Reading a nanobody interface with CDGSH iron-sulfur domain-containing protein 1

The target is CDGSH iron-sulfur domain-containing protein 1: MGLSSNSAVRVEWIAAVTFAAGTAALGYLAYKKFYAKENRTKAMVNLQIQKDNPKVVHAFDMEDLGDKAVYCRCWRSKKFPFCDGAHIKHNEETGDNVGPLIIKKKET

The starting binder is a 115-residue nanobody: QVQLVESGGGLVQAGGSLRLSCAASGFTDDPFEFAWYRQAPGKEREWVAAILLIIDIIKYADSVKGRFTISRDNAKNTVYLQMNSLKPEDTAVYYCYVLHEHSYWGQGTQVTVSA

Backbone model:
């Protein structure tokens, strides 16, 4: 009757193994969720500009450009879509090589 | 042929000053950007200061703001870096950089700041 010390040990072992497996599974799922979010953010080109807008587009008539226009290609400019030099800091922080798009009339 | 010639490097005590020069020749019109980069032993080349001529602004790395001043000679394609309040951490090879249609690099000039 009070002889189930081997049975009590087996129940404790089963409970311990079940608990360990459960905590490992929860830990793994939490890690996957964090890692997936981090990768998604790293893949984004536009992190901060007009996020309420489903598609950010700027359009200009050629007649209105004047002699030159300098556009941002880093999506970090505070004057977006125009370049403000923010690509320099972006490159230093990330090891990237982004520069602006420069459109100008040919000089003589 | 495009040529960049740096000068003004040397050995100086902490708190001292140096003025670097870069003479750029071989360009047919104004460049888009002048800049200085530096590379300390065992580190990657890092940006220090730039004149973005194409948009008429000047920018500095946070580590040198208030101590370094980039400028250029309006009549010449010569750019300067005035380095004041120098620290041992400023020890590096300093490179002149010019952007036109391509990137051009100088040979570098050594700046050594002793404690």

The site on the target comprises helical His87, Ile88 and Glu92, strand residues Lys68, Val70, Ile102 and Lys104, and loop residues Cys83, Asp84, Gly85 and Glu107. The binder meets it through CDR1, CDR2 and framework Trp47, which lies against target Ile88 and Glu92 and forms a backbone hydrogen bond with the latter.

All structures and outcomes here are computed, and none is measured. Numbering is sequential along each chain, rather than by an antibody scheme. Every mutation is in the binder, and each round is compared with the parent, the best design so far.

Round 1. Problem: Ala50Leu, Leu53Glu and Ile55Met alter CDR2. Ala50 grazes target Ile88, Leu53 grazes target Lys68, and Ile55 rests against target Val70, Cys83 and Asp84. Does predicted binding get worse or better? Solution: Much worse, most likely. The variant cannot be placed reliably on the target. Flexible methionine may fill the space of branched isoleucine poorly, although either companion mutation could also be responsible.

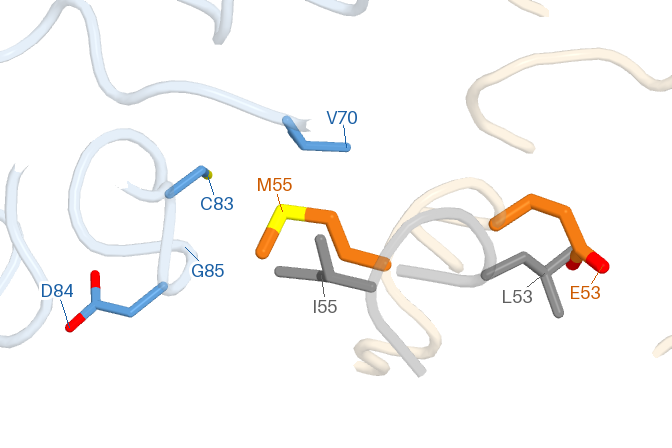
Ile55Met and Leu53Glu near target Val70, Cys83, Asp84 and Gly85, with old side chains gray, new ones orange and target residues blue. Each close-up shows one of several predicted models, with close polar atoms joined by dashes; the text counts only contacts that most of the models share.

Round 2. Problem: Phe32 in CDR1 lies against target Ile102 and Lys104, Leu52 in CDR2 against target Ile88, and Leu53 brushes target Lys68. Predict the consequence of Phe32Ile, Leu52Lys and Leu53Gln for engagement. Solution: Probably far weaker engagement. No dependable binding arrangement emerges. Removing an aromatic ring and putting a charge beside target Ile88 could each spoil hydrophobic packing.

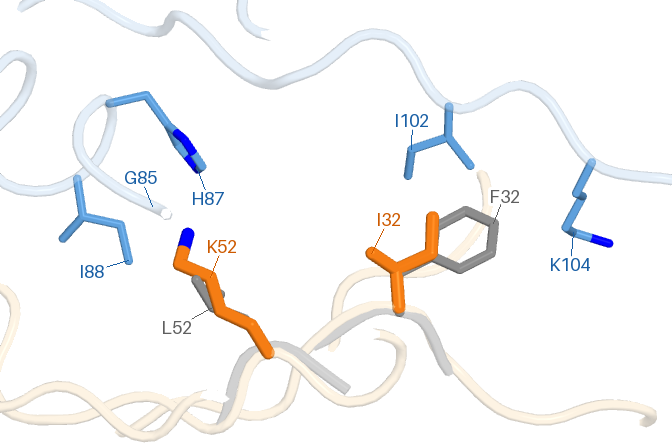
Phe32Ile and Leu52Lys laid onto the parent's pose, with target Ile88, Ile102 and Lys104.

Round 3. Problem: Leu52 meets target Ile88, Ile55 meets target Val70, Cys83 and Asp84, and Ile57 also leans on that Asp84. Which way do Leu52Asp, Ile55Thr and Ile57Val shift affinity? Solution: Downward; predicted affinity drops steeply. The binder's position becomes uncertain. Aspartate and threonine bring polar groups to largely nonpolar contacts, where shedding water is plausibly costly.

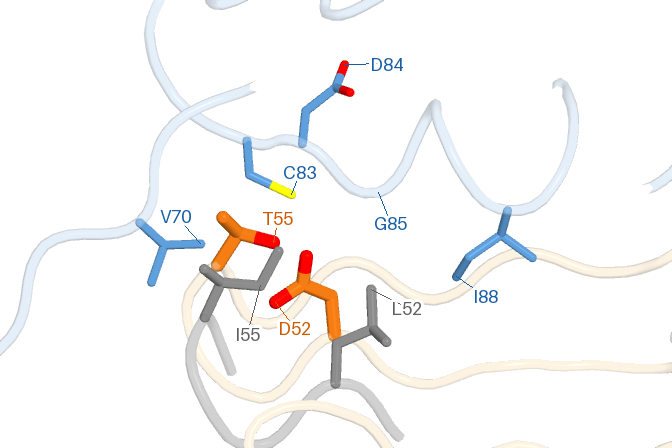
Ile55Thr and Leu52Asp with target Val70, Cys83, Asp84 and Ile88.

Round 4. Problem: Ile54 in CDR2 nestles against target Val70 and Ile102 and has a backbone hydrogen bond with target Lys68. His100 in CDR3 makes no lasting contact. Is binding worse or better with Ile54Leu and His100Asp? Solution: Most likely neither, and the parent stays. Leu54 keeps the same partners and hydrogen bond, while Asp100 remains out of contact. An aliphatic side chain of equal size apparently serves equally well at 54.

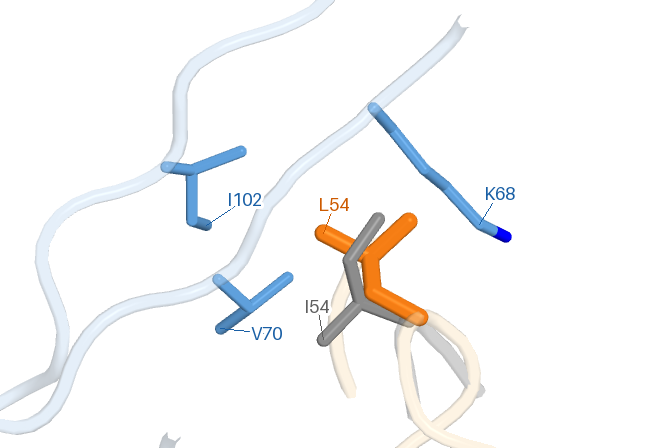
Ile54Leu with target Lys68, Val70 and Ile102.

Round 5. Problem: Leu52 covers target Ile88, and Ile55 covers target Val70, Cys83 and Asp84. What do Leu52Pro and Ile55Val do to engagement? Solution: Engagement is probably much weaker. The modelling finds no convincing placement. Both replacements are nonpolar, so hydrophobicity alone seems insufficient: valine has less bulk, and proline may distort the loop.

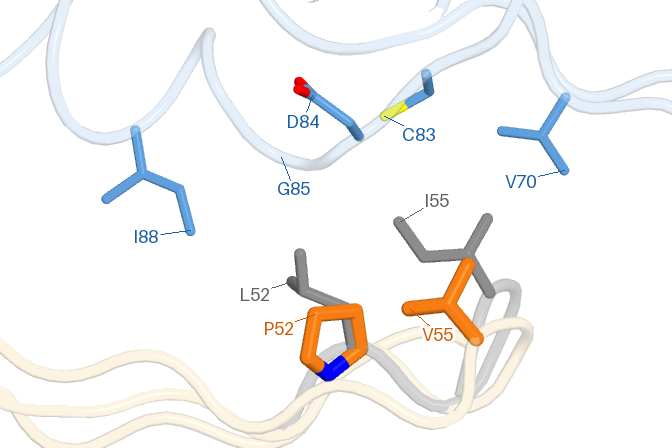
Ile55Val and Leu52Pro laid onto the parent's pose, with target Val70, Cys83, Asp84 and Ile88.

Round 6. Problem: Asp29 in CDR1 just reaches target Glu107, while Phe34 in CDR1 and Leu99 in CDR3 have no regular target partner. Predict how Asp29Asn, Phe34Met and Leu99Asn shift affinity. Solution: Upward; affinity likely rises, and this variant becomes the parent. Asn29 lies against target Glu107 and hydrogen-bonds to it. Replacing a like charge with a neutral amide makes chemical sense, though Met34 and Asn99, still out of contact, could contribute indirectly.

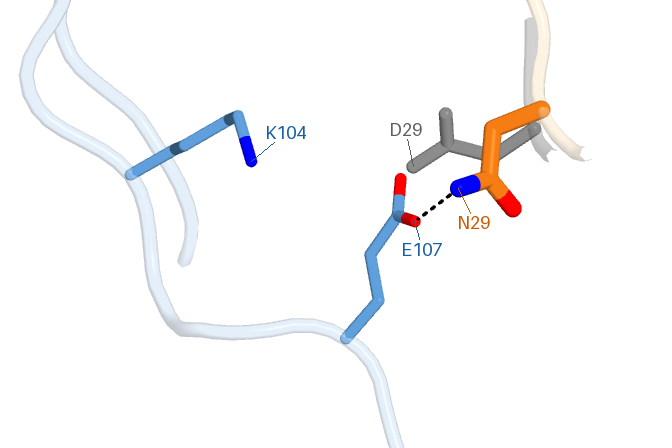
Asp29Asn with target Lys104 and Glu107.

Round 7. Problem: Asn29 bonds to target Glu107, Phe32 contacts target Ile102 and Lys104, and Leu52 contacts target Ile88. Do Asn29His, Phe32Trp and Leu52Phe make binding worse or better? Solution: Far worse, most likely. No trustworthy pose remains. Larger rings may crowd contacts that already fit, suggesting that shape matters at 32 or 52, but the mutations cannot be judged separately.

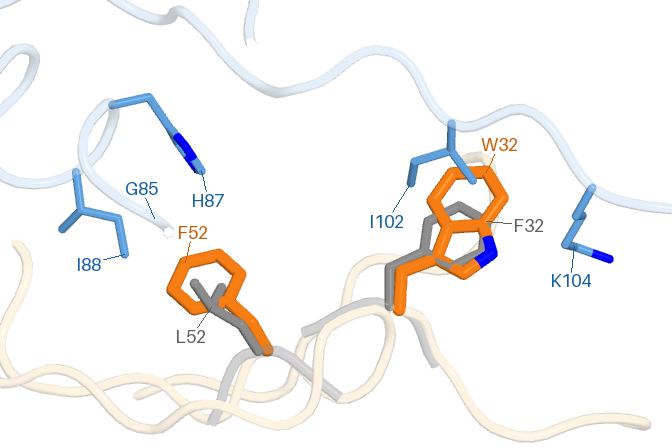
Leu52Phe and Phe32Trp with target Ile88, Ile102 and Lys104.

Round 8. Problem: Glu33 in CDR1 skims target Ile88, Ile55 sits against target Val70, Cys83 and Asp84, and Ile57 now only brushes that Asp84. Predict engagement after Glu33Gln, Ile55Met and Ile57Leu. Solution: Probably much weaker. The complex is again poorly defined. Ile55Met recurs from round 1 with different companions, strengthening the suspicion that this spot needs isoleucine's shape.

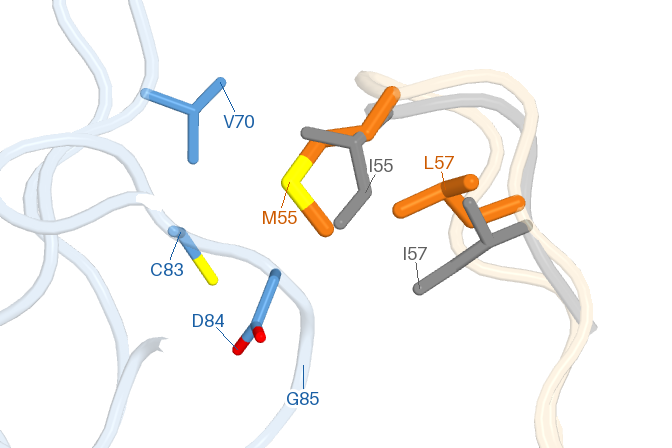
Ile55Met and Ile57Leu with target Val70, Cys83, Asp84 and Gly85.

Round 9. Problem: Lys59 in CDR2 rests on target Gly85, and His100 has no steady partner. In which direction do Lys59Leu and His100Gln move affinity? Solution: Upward; predicted affinity rises, and both mutations join the parent. Leu59 retains the Gly85 contact, while Gln100 stays clear of the target. Glycine leaves its backbone exposed, and leucine may cover it without the cost of partly burying a charge. An indirect effect of Gln100 remains possible.

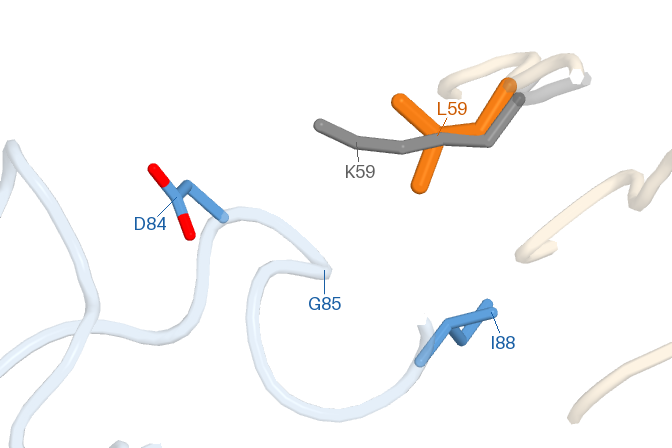
Lys59Leu with target Asp84, Gly85 and Ile88.

Round 10. Problem: Ile54 touches target Val70 and Ile102 and has its backbone bond to target Lys68; Leu59 covers target Gly85. Does binding get worse or better with Ile54Tyr and Leu59Val? Solution: Worse, most likely. Tyr54 adds contacts with target His87 and Pro100, including a hydrogen bond to the histidine, but loses the bond to Lys68. Val59 leaves Gly85 and only grazes target Ile88. The added contacts apparently fail to repay the losses.

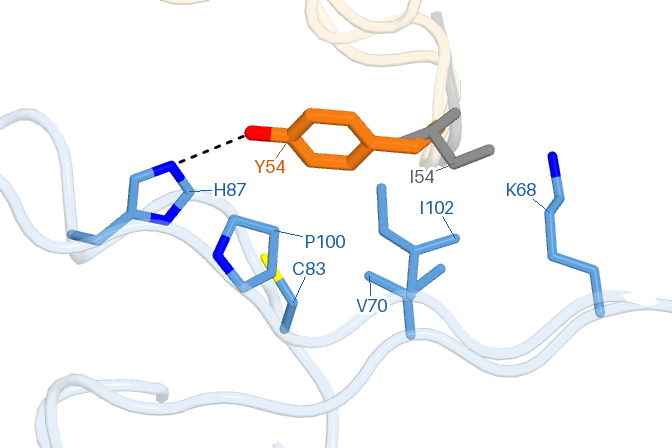
Ile54Tyr with target Lys68, Val70, His87, Pro100 and Ile102.

Round 11. Problem: Asn29 now touches target Glu107 only lightly. Ile54 holds target Lys68, Val70 and Ile102, and Leu59 meets target Gly85. What follows for engagement from Asn29Ser, Ile54Phe and Leu59Thr? Solution: Probably weaker engagement. Ser29 loses contact, Phe54 gains target Pro100 but drops the Lys68 bond, and Thr59 trades Gly85 for a glancing touch on target Ile88. As in round 10, a ring at 54 may displace the loop, or a short side chain at 59 may lack reach.

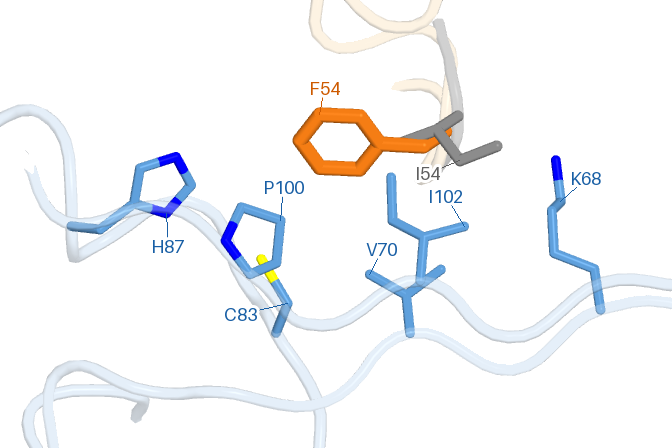
Ile54Phe with target Lys68, Val70, Pro100 and Ile102.

Round 12. Problem: Asn29 brushes target Glu107, and Glu33 brushes target Ile88. Predict the direction of affinity with Asn29Tyr and Glu33Gln. Solution: Downward; affinity likely drops. Both new residues keep the same faint contacts, so the contacts do not explain the decline.

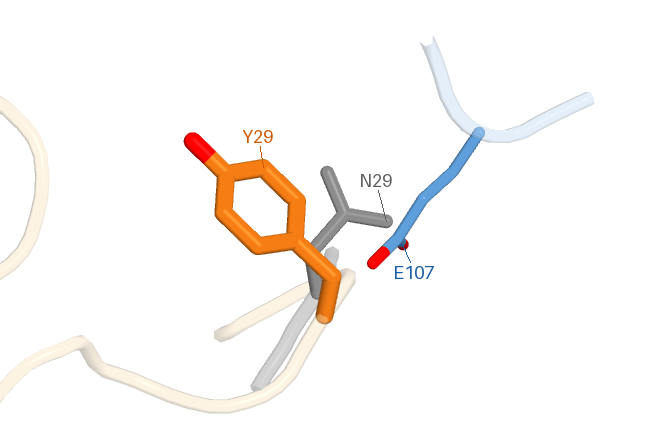
Asn29Tyr with target Glu107.

Round 13. Problem: Asn29 skims target Glu107, and Ile57 skims target Asp84 and Gly85. Is binding worse or better with Asn29Tyr and Ile57Val? Solution: Most likely neither, so the parent is kept. Tyr29 settles more fully against Glu107, and Val57 grazes only Asp84. Since Asn29Tyr is tolerated here, Glu33Gln becomes the likelier cause of the decline in round 12, unless Val57 is compensating.

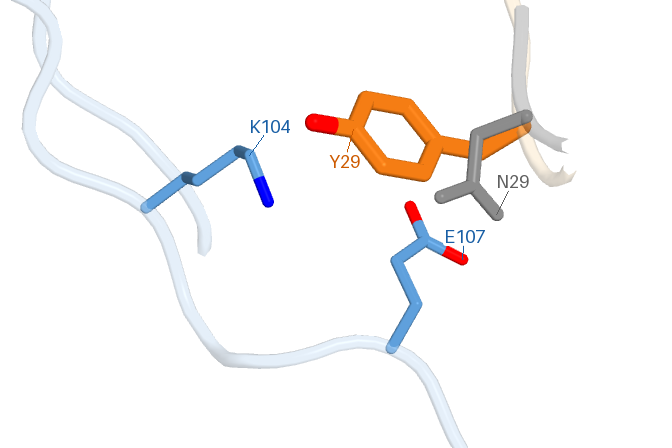
Asn29Tyr with target Lys104 and Glu107.

Round 14. Problem: Asp30 and Pro31 in CDR1 make no lasting target contact, and Ile57 lightly touches target Asp84 and Gly85. Predict the consequence of Asp30Ser, Pro31Ile and Ile57Val for engagement. Solution: Probably stronger engagement, and all three are carried forward. Ser30 hydrogen-bonds to target Glu107, both through backbone and through a further link. Ile31 stays out of contact, and Val57 brushes Asp84. A neutral hydroxyl plausibly suits the glutamate better than an acid does, and removing proline may help the loop approach.

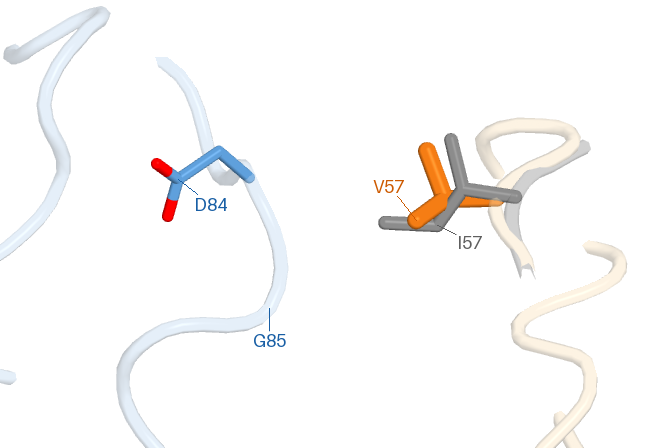
Ile57Val with target Asp84 and Gly85.

Round 15. Problem: Asn29 grazes target Glu107, Ser30 hydrogen-bonds to it, and Leu59 lies on target Gly85. Which way does affinity move with the reversions Asn29Asp, Ser30Asp and Leu59Lys? Solution: Downward; predicted affinity falls. Asp29 loses contact, and Asp30 replaces the hydrogen bonds with a negative charge close to Glu107. Lys59 touches both Gly85 and target Ile88. Repulsion is a likely contributor, although the returning lysine may also cost something.

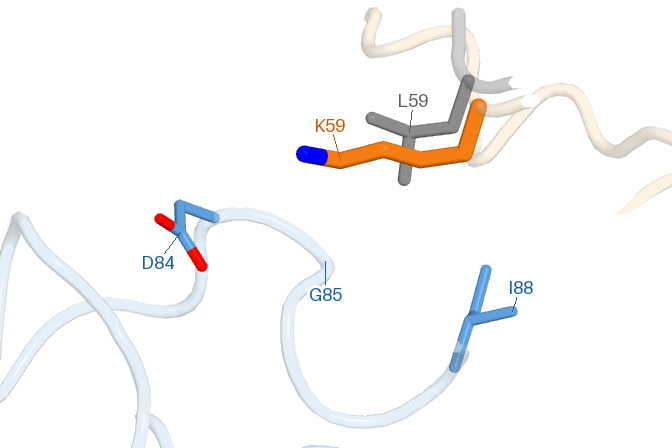
Leu59Lys with target Asp84, Gly85 and Ile88.

Round 16. Problem: Ala50 just reaches target Ile88, while Ile55 presses against target Val70, Cys83 and Asp84. Do Ala50Val and Ile55Pro make binding worse or better? Solution: Much worse, most likely. The binder has no reliable placement. Proline removes isoleucine's shape and restricts the backbone, while valine may crowd position 50, as leucine may in round 1.

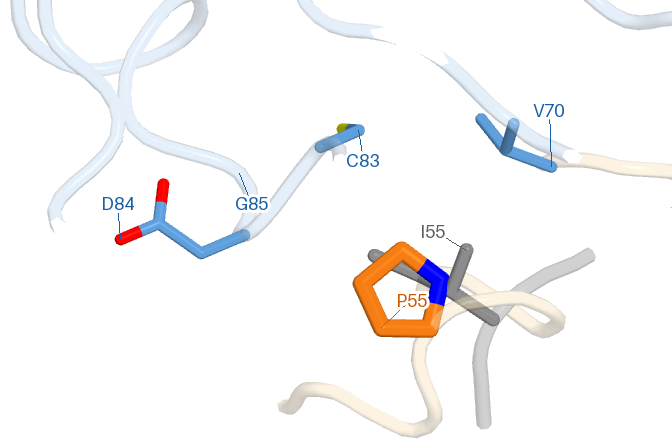
Ile55Pro with target Val70, Cys83, Asp84 and Gly85.

Round 17. Problem: Phe32 leans on target Ile102 and Lys104, Leu53 grazes target Lys68, and Ile54 holds target Lys68, Val70 and Ile102. Predict engagement with Phe32Pro, Leu53Arg and Ile54Tyr. Solution: Probably far weaker. Pro32 loses contact, and Ser30 loses its backbone bond to target Glu107. Arg53 still only grazes Lys68. Tyr54 adds target Pro100 and this time keeps the Lys68 bond, so a ring need not break it. The losses suggest that Phe32 helps hold CDR1 against the target.

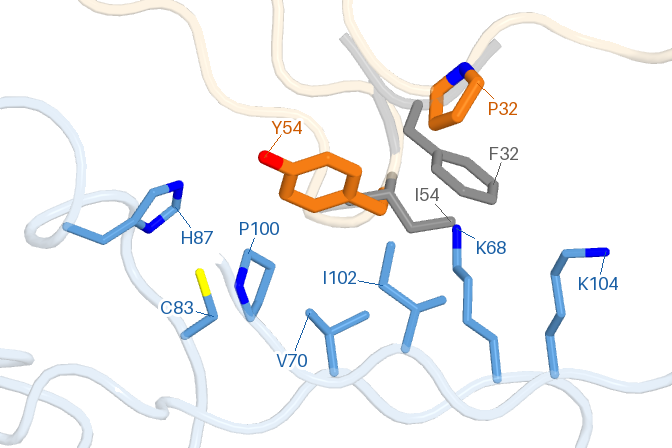
Ile54Tyr and Phe32Pro with target Lys68, Val70, Pro100, Ile102 and Lys104.

The best design overall comes from round 14: QVQLVESGGGLVQAGGSLRLSCAASGFTNSIFEMAWYRQAPGKEREWVAAILLIIDVILYADSVKGRFTISRDNAKNTVYLQMNSLKPEDTAVYYCYVNQEHSYWGQGTQVTVSA

It carries Asp29Asn, Asp30Ser, Pro31Ile, Phe34Met, Ile57Val, Lys59Leu, Leu99Asn and His100Gln. It is predicted to bind far better than the starting nanobody, with moderate confidence in the modelled interface.

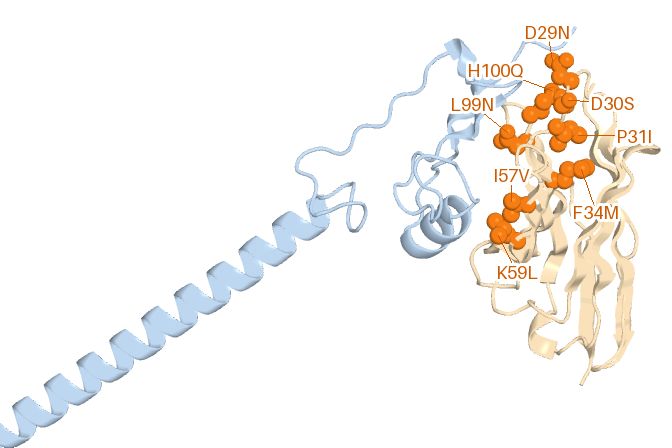
The whole final complex, with the target pale blue, the binder pale orange and side chains that differ from the start as orange spheres.

What does this target want? The predictions favor a closely fitted hydrophobic core: binder Phe32 against target Ile102 and Lys104, Trp47 against target Ile88 and Glu92, Leu52 against target Ile88, and Ile55 against target Val70, Cys83 and Asp84. Every variant altering 32, 52 or 55 fares far worse, though always alongside other mutations, and Trp47 is never varied. At binder position 54, isoleucine or leucine suits target Val70 and Ile102 while keeping the backbone bond to target Lys68.

Around that core, the predictions favor binder Leu59 over target Gly85 and neutral hydrogen-bonding residues near target Glu107, such as binder Asn29 and Ser30. In the binder, they count against acids at 29 and 30, rings at 54, short or charged side chains at 59 and, more tentatively, enlarging Ala50 or replacing Leu53 or Glu33.